The binder covers a mostly helical surface of nucleoside 2-deoxyribosyltransferase, where nonpolar methionine, phenylalanine, valine and isoleucine side chains lie alongside histidines and charged residues. It is a 64-residue minibinder that meets this surface with two helices.

Target sequence: MKITICGSVKFAKKLVEIHSKLKELGHEPMMHEDMFGIADGTASELIDGISLNHAEIKRKHNFIRWWHDCIKSGDAILVCNFDKNGVSNYVGGNTLMEIGFAHVNDKKVFLLNPVPKQVPYVDEIEAMVDVVINGDLSKIK

Starting binder: SREQRERDEQRERDDRAVLAGLGRIIEAYKQDGDGSAETIRAFEELHALVAAKLAENIAAIARQ

Co-folded model of the target and the binder:
Amino acid sequence: MKITICGSVKFAKKLVEIHSKLKELGHEPMMHEDMFGIADGTASELIDGISLNHAEIKRKHNFIRWWHDCIKSGDAILVCNFDKNGVSNYVGGNTLMEIGFAHVNDKKVFLLNPVPKQVPYVDEIEAMVDVVINGDLSKIK
Amino acid sequence: SREQRERDEQRERDDRAVLAGLGRIIEAYKQDGDGSAETIRAFEELHALVAAKLAENIAAIARQ
């Protein structure tokens, strides 16, 4: 299955590990190439620079477009929703957009962990999620 | 098929909820002033795509 890995860049190392595991299971996992550099520390300035300058704002827009196109080209997404900001299984705004892009293009939405309960868009996530796999990658079929 | 019709009807209900929720999210971002223009625009694009998908699903159900 051609599957786009979605998650916060804060968890880049975990996302790379999941990418390797999906490959071992025979899937075609897809992830933005910058995520690998963030995970190994060679591109950590992307994390620091994303927040506030015009070049980073333009790079964020191109990043959103890239993710939408990647999701359209694949079969599914895997949302890797880890604990963040005091919220269990956190899904941020960017990840919510990626869930929405998958949903409107009829791509299957897998959540690694349960739907977060302490975000303003719980109902929307529940409406768009197809399968919660609870850490079991073998459920991706 | 009947299975496809049932999935389409569930998706219609889900998409109505998502559309309403996206509207509230967009309004909240505009009121707080913390949302970037790019983020708001991306949510507005998503809102339009969900609306189009809802319209397609309603039409498909009506043909069944």
């Amino acid at each position: 299955m051609k599957i786009t890995i979605c998650g916060s860049v804060k968890f880049a190392k975990k996302l790379v590990e999941i990418h390797s595991k999906l490959k071992e299971l025979g899937h075609e996992p897809m992830m933005h190439e910058d995520m690998f550099g963030i995970a190994d520390g060679t591109a950590s300035e992307l994390i620091d620079g994303i927040s506030l300058n015009h070049a980073e704002i333009k790079r964020k827009h191109n990043f959103i477009r890239w993710w939408h196109d990647c999701i359209k080209s694949g079969d599914a997404i895997l949302v890797c929703n880890f604990d963040k900001n005091g919220v269990s299984n956190y899904v941020g705004g960017n990840t919510l957009m990626e869930i929405g892009f998958a949903h409107v293009n009829d791509k299957k939405v897998f959540l690694l962990n349960p739907v977060p309960k302490q975000v303003p868009y719980v109902d929307e996530i529940e409406a768009m999620v197809d399968v919660v796999i609870n850490g079991d990658l073998s459920k991706i079929k | 098929s009947r299975e496809q019709r049932e999935r389409d009807e569930q998706r219609e209900r889900d998409d109505r909820a998502v559309l309403a929720g996206l509207g509230r999210i967009i309004e909240a971002y505009k009121q707080d002033g913390d949302g970037s223009a790019e983020t708001i625009r991306a949510f507005e694009e998503l809102h339009a795509l969900v609306a189009a998908k809802l319209a397609e699903n309603i039409a498909a159900i009506a043909r069944q």

All structures here are models, and every verdict on binding is a prediction drawn from the modelled interface, with nothing measured.

At the start, the binder's first helix runs past target H103, D106, Y121, E124, A127 and M128. Its second helix crosses the target helices that carry K60 to I64 and G93 to V104, and also reaches D106. Mutations always refer to the binder, and each candidate is built from, and compared with, the best design so far.

## Candidate 1: A42->Y and V50->D

With A42->Y and V50->D, both in the second helix, computed binding goes down. In the starting design, A42 rests against target I64 and M97, and V50 against target V104. The variant cannot be placed reliably on the target, so its contacts are unknown. Tyrosine may be too large for the alanine's space, and aspartate brings a charge next to a nonpolar group. Either could be responsible.

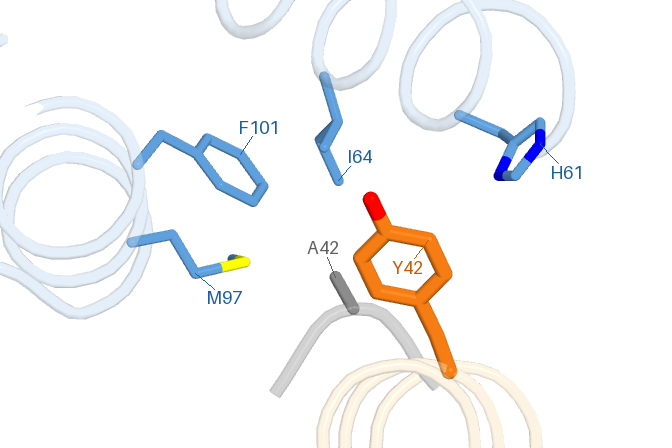
A42->Y is overlaid on the earlier design's pose, with the old side chain gray, the new one orange, and target H61, I64, M97 and F101 blue. The close-ups each come from a single predicted structure, whose polar contacts are dashed; the text counts only contacts that most of the models share.

## Candidate 2: L49->F

Computed binding goes down when L49->F is made alone. The leucine, in the second helix, lies against target V104, while the phenylalanine variant has no dependable binding geometry. Both side chains are hydrophobic, which suggests that shape matters here: a rigid ring may not fit where a branched chain does.

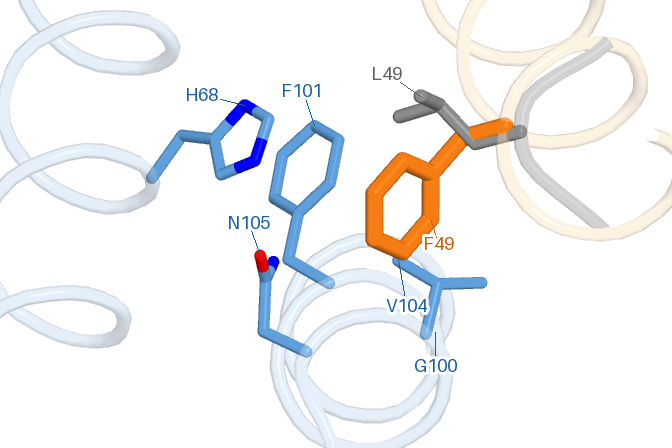
L49->F is laid onto the earlier pose, near target H68, F101 and V104.

## Candidate 3: R11->V and E45->N

The pair R11->V and E45->N sends computed binding down. R11, in the first helix, forms a salt bridge (a close pairing of opposite charges) with target D106, whereas E45 in the second helix has no consistent target partner. The variant's placement is uncertain. Valine cannot form the bridge, making it the likelier cause, though the two mutations are not separated.

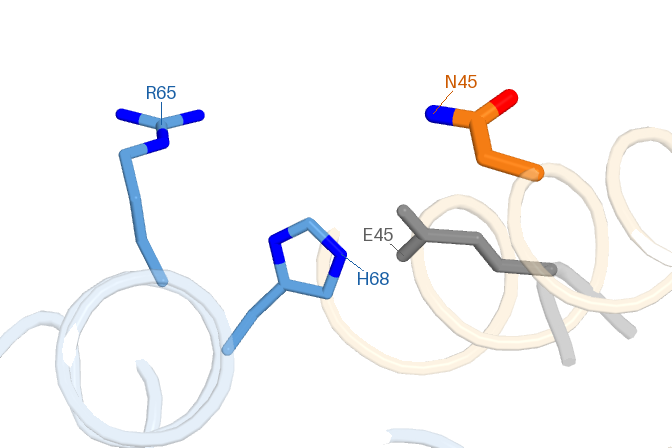
E45->N is shown with target R65 and H68.

## Candidate 4: L49->Q

With L49->Q, computed binding goes down. Glutamine is not far from leucine in size, but it would offer a polar amide to the methyl groups of target V104, which cannot hydrogen bond with it. That mismatch is a plausible cause, although the model gives no trustworthy view of the new contacts.

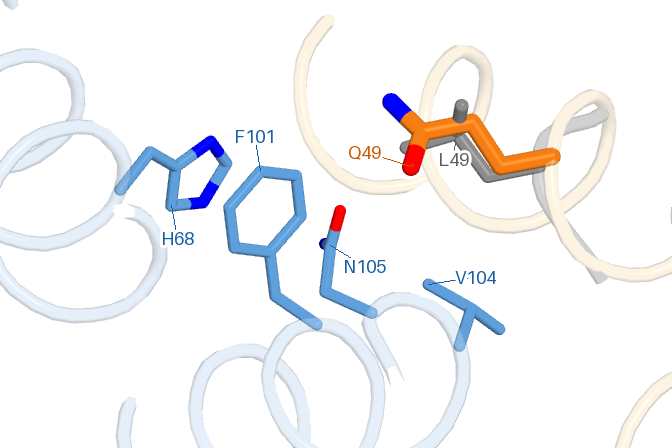
L49->Q appears beside target H68, F101, V104 and N105.

## Candidate 5: A17->R and A42->G

When A17->R and A42->G are made together, computed binding goes up sharply. In the first helix, A17 only grazes target E124, and the arginine lightly touches both D123 and E124, bringing positive charge near two acids. In the second helix, A42 sits against target I64 and M97, while the glycine just brushes M97 and F101.

One helical turn away, binder L46 gains a contact with target M97. Removing the alanine's methyl group may let the helix settle more snugly, and the arginine may add electrostatic attraction, but neither mutation can be credited alone. Both are carried forward in the new best design so far.

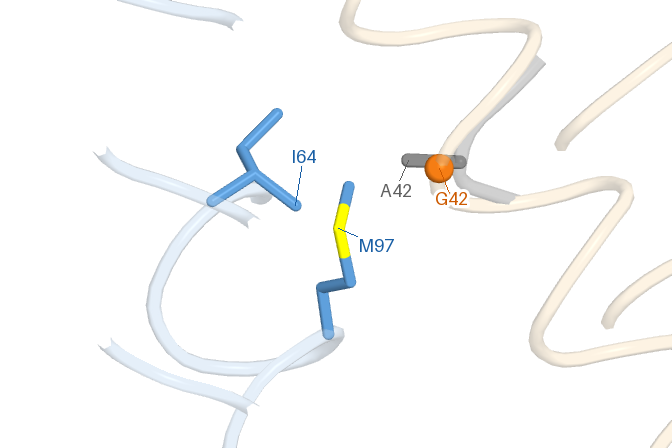
A42->G is shown with target I64 and M97.

## Candidate 6: L49->Y

L49->Y takes computed binding down steeply. The leucine's contact with target V104 gives way to a complex that cannot be modelled with confidence. Tyrosine combines a ring like phenylalanine's with a polar tip, so the result fits the idea that this site prefers a medium-sized aliphatic side chain.

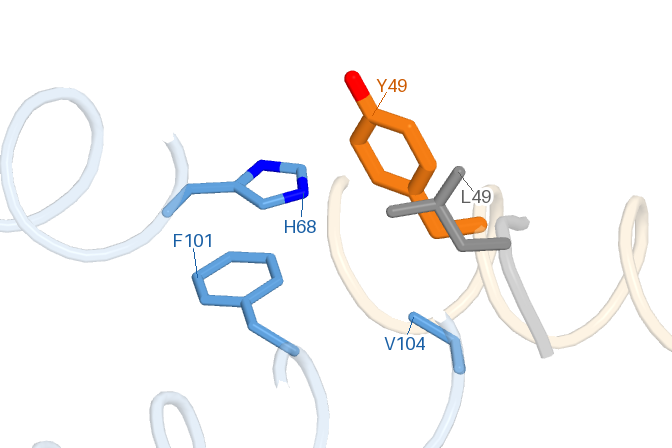
L49->Y appears with target H68, F101 and V104.

## Candidate 7: D15->H and G21->Y

Computed binding goes far down with D15->H and G21->Y, both in the first helix. Beforehand, D15 hydrogen bonds to target H103 and G21 skims target E124. Afterwards, no reliable arrangement emerges. Histidine may fail to reproduce the aspartate's hydrogen bond, and a tyrosine in place of glycine may hold the helix away from the target. The share of each is unknown.

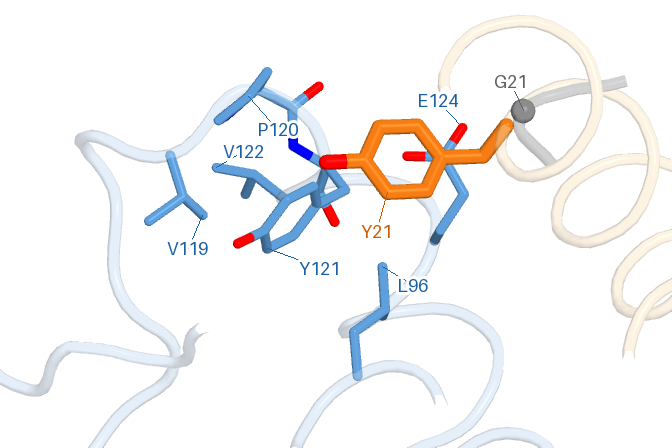
G21->Y is superimposed on the earlier pose, among target residues including L96, Y121 and E124.

## Candidate 8: F43->V and K53->M

Combining F43->V with K53->M drives computed binding down by a wide margin. In the best design so far, F43 spreads over target G93, L96 and M97. Farther along the second helix, K53 leans on target V104 and forms a salt bridge with D106. The variant has no well-defined position, but either change could hurt: valine lacks the ring's reach, and methionine keeps much of lysine's length without its charge.

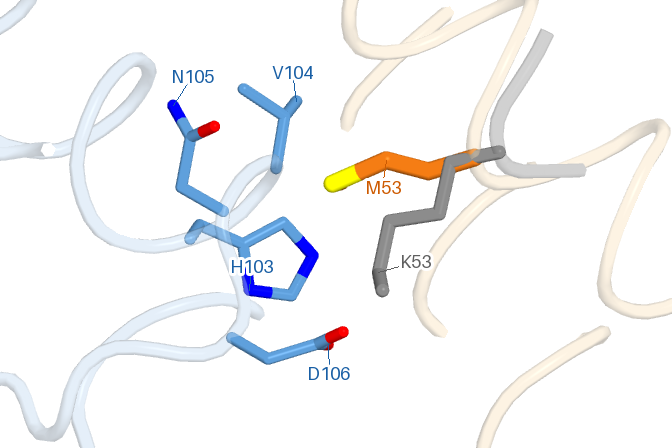
K53->M is laid onto the earlier pose beside target H103, V104, N105 and D106.

## Candidate 9: R11->Y

On its own, R11->Y brings computed binding down. The arginine lies against target H103, hydrogen bonds to that residue's backbone and pairs with target D106. Tyrosine keeps no lasting contact, and binder D14 also loses its hold on target A127. Arginine probably suits this spot because its long, flexible chain ends in a group that is both positive and a good hydrogen bond donor.

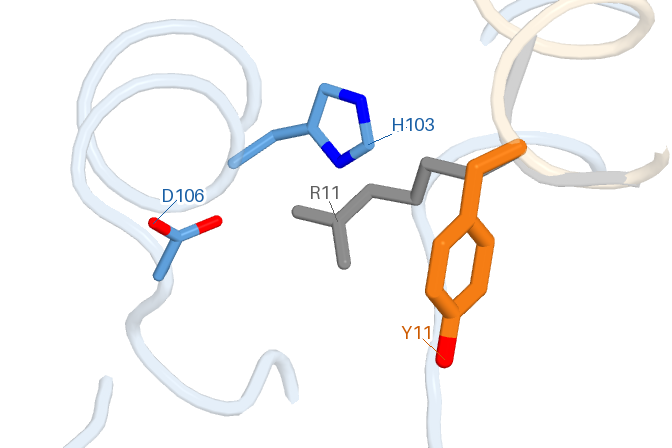
R11->Y is shown with target H103 and D106.

## Candidate 10: G21->A

G21->A adds a single methyl group, and computed binding goes down. Where glycine hardly meets target E124, alanine presses against it, and so does binder V18. However, binder R24 loses its salt bridge to E124, and binder F43 loses contact with target L96. The methyl seems to disturb the surrounding fit, a reminder that a new contact can cost more than it brings.

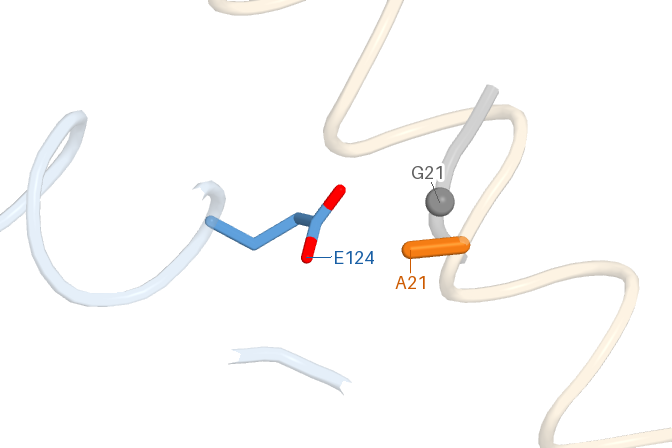
G21->A appears next to target E124.

## Candidate 11: F43->W

After F43->W, computed binding goes down. Tryptophan covers the same target residues as phenylalanine, G93, L96 and M97, so little appears to change locally. On the other binder helix, though, I25 parts from target Y121. The larger ring may shift the binder enough to open that contact, which is why it pays to look beyond the mutated residue.

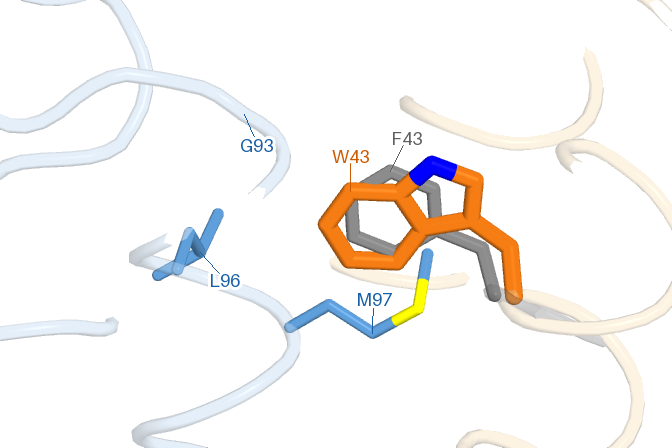
F43->W is shown against target G93, L96 and M97.

## Candidate 12: L49->G

Computed binding goes down heavily with L49->G. Glycine scarcely reaches target V104, where leucine sits firmly, and binder L46 loses its contact with target M97. Removing the side chain probably leaves a gap and may also loosen the helix. Aromatic, polar and minimal replacements all fare worse than leucine at this position.

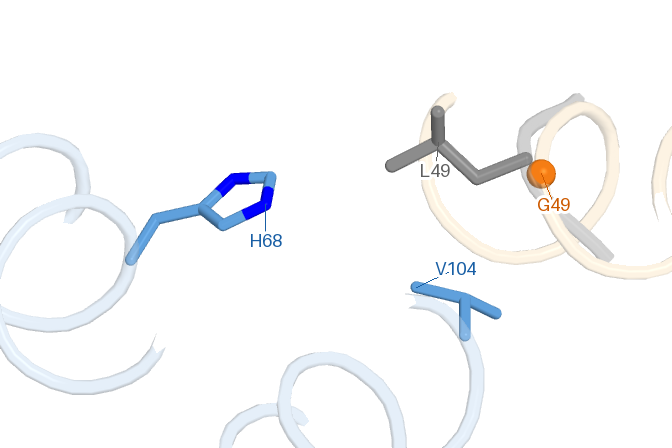
L49->G appears with target H68 and V104.

## Candidate 13: E38->L

E38->L, in the second helix, sends computed binding a long way down. The glutamate lies against target I57 and H61, while leucine makes only glancing contact with target K60, H61 and I64. With lysine and histidine nearby, this part of the target plausibly favors an acidic side chain over a hydrophobic one, although no salt bridge is seen here.

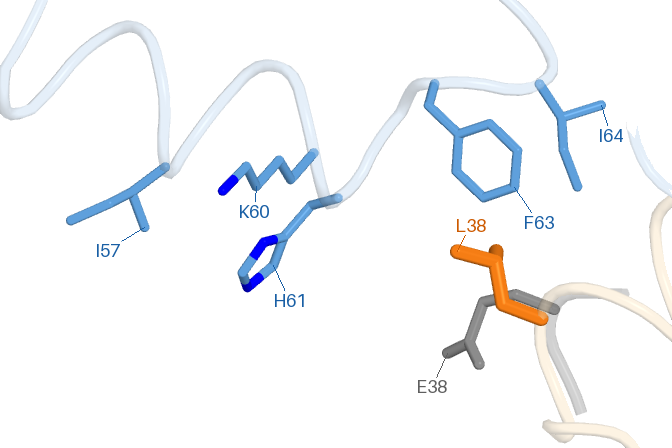
E38->L is shown among target I57, K60, H61, F63 and I64.

## Candidate 14: I25->F and F43->I

With I25->F and F43->I, computed binding goes down sharply. I25 normally meets target Y121, and F43 covers target G93, L96 and M97. The swap leaves the binder's composition unchanged, yet the model finds no convincing way to seat it. Hydrophobic residues appear not to be interchangeable here, though the loss cannot be assigned to one position.

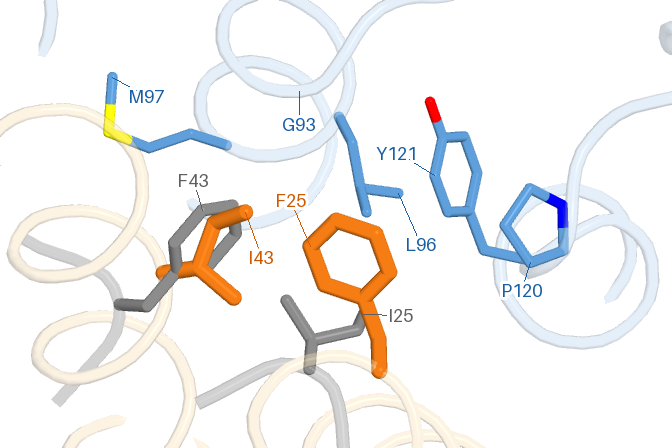
F43->I and I25->F appear with target G93, L96, M97, P120 and Y121.

## Candidate 15: D15->H and K53->D

Together, D15->H and K53->D push computed binding far down. The original residues supply a hydrogen bond to target H103 and a salt bridge to target D106, respectively, and K53 also touches target V104. The new contacts cannot be read with confidence. Aspartate at position 53 would be expected to repel D106, but D15->H, never tested alone, may contribute too.

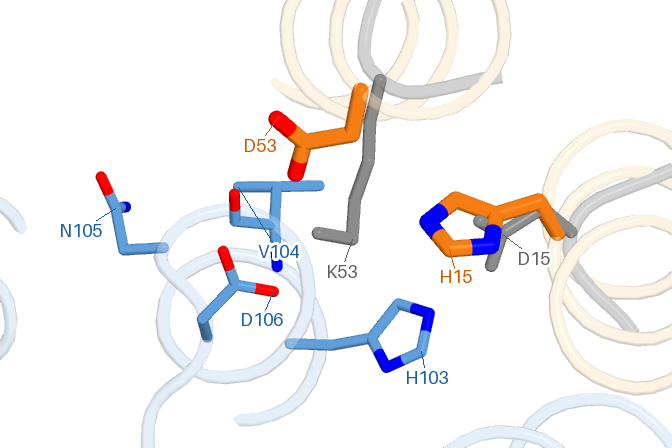
K53->D and D15->H are overlaid on the earlier pose, with target H103, V104, N105 and D106.

## Candidate 16: D14->Y

For D14->Y, in the first helix, computed binding goes down. Aspartate and tyrosine both rest on target A127, so the larger side chain finds no additional partner. The contacts do not explain the decline.

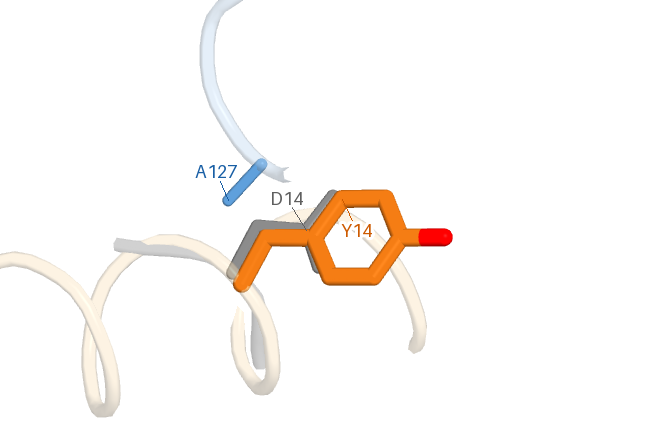
D14->Y is shown beside target A127.

## Candidate 17: V50->T

With V50->T, computed binding goes up. Valine sits against target V104, whereas threonine only brushes it. Threonine keeps valine's branched shape but exchanges a methyl for a hydroxyl, which might suit a partly exposed position. No new hydrogen bond to the target appears, however, and the lighter contact does not account for the gain. The mutation is kept in the best design so far.

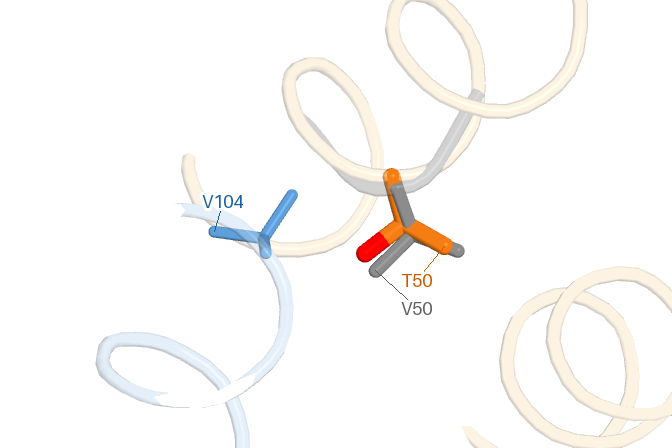
V50->T appears next to target V104.

## Candidate 18: N57->I

N57->I, late in the second helix, moves computed binding up. Neither asparagine nor isoleucine at this binder position touches the target consistently, so the contacts offer no explanation. Isoleucine generally suits a helix better than asparagine does, and an indirect effect on the binder's fold is possible. This mutation is also kept.

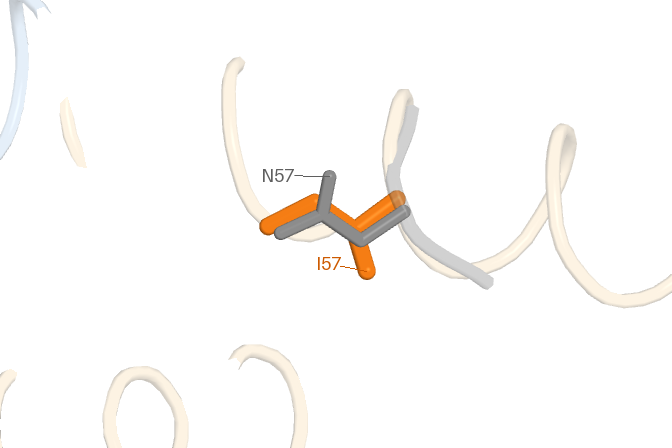
N57->I is shown on the binder, with no target residue near enough to draw.

## The best design and what the target favors

The best design overall is candidate 18, which carries A17->R, A42->G, V50->T and N57->I. Its computed binding is far above that of the start, and its interface is predicted with confidence.

Final binder: SREQRERDEQRERDDRRVLAGLGRIIEAYKQDGDGSAETIRGFEELHALTAAKLAEIIAAIARQ

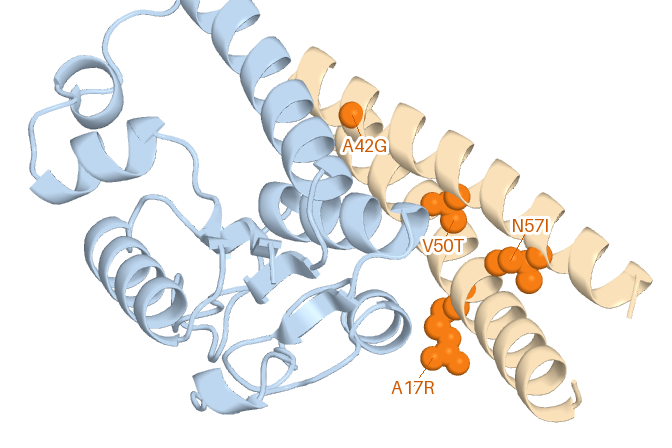
The whole final complex shows the target in pale blue and the binder in pale orange, with side chains that differ from the start as orange spheres.

The predictions favor a closely fitted hydrophobic center on the binder's second helix. F43 lies on target G93 and M97, L46 on target M97, G100, F101 and V104, and L49 on target V104. Phenylalanine at 43 and leucine at 49 outperform every alternative tried. The first helix adds V18 against target M128, I25 against target Y121 and D14 against target A127. Binder V18 and L46 are never varied, so the case for them rests on contacts alone.

Around that center, the models favor polar residues that complement the target. Binder R11 and K53 pair with target D106, R24 pairs with target E124, and R17 lies against target D123, placing positive side chains beside the target's acids. Binder R11 and D15 both hydrogen bond to target H103, and the acidic E38 sits against target K60 and H61.

The predictions also favor glycine at binder position 21 and, at least alongside R17, at position 42. Threonine at 50 and isoleucine at 57 help for reasons the contacts leave open. The changes to avoid, some seen only in pairs, are added bulk at 14, 21, 42 or 43, an aromatic, polar or missing side chain at 49, and the loss or reversal of charge at 11, 15, 38 or 53.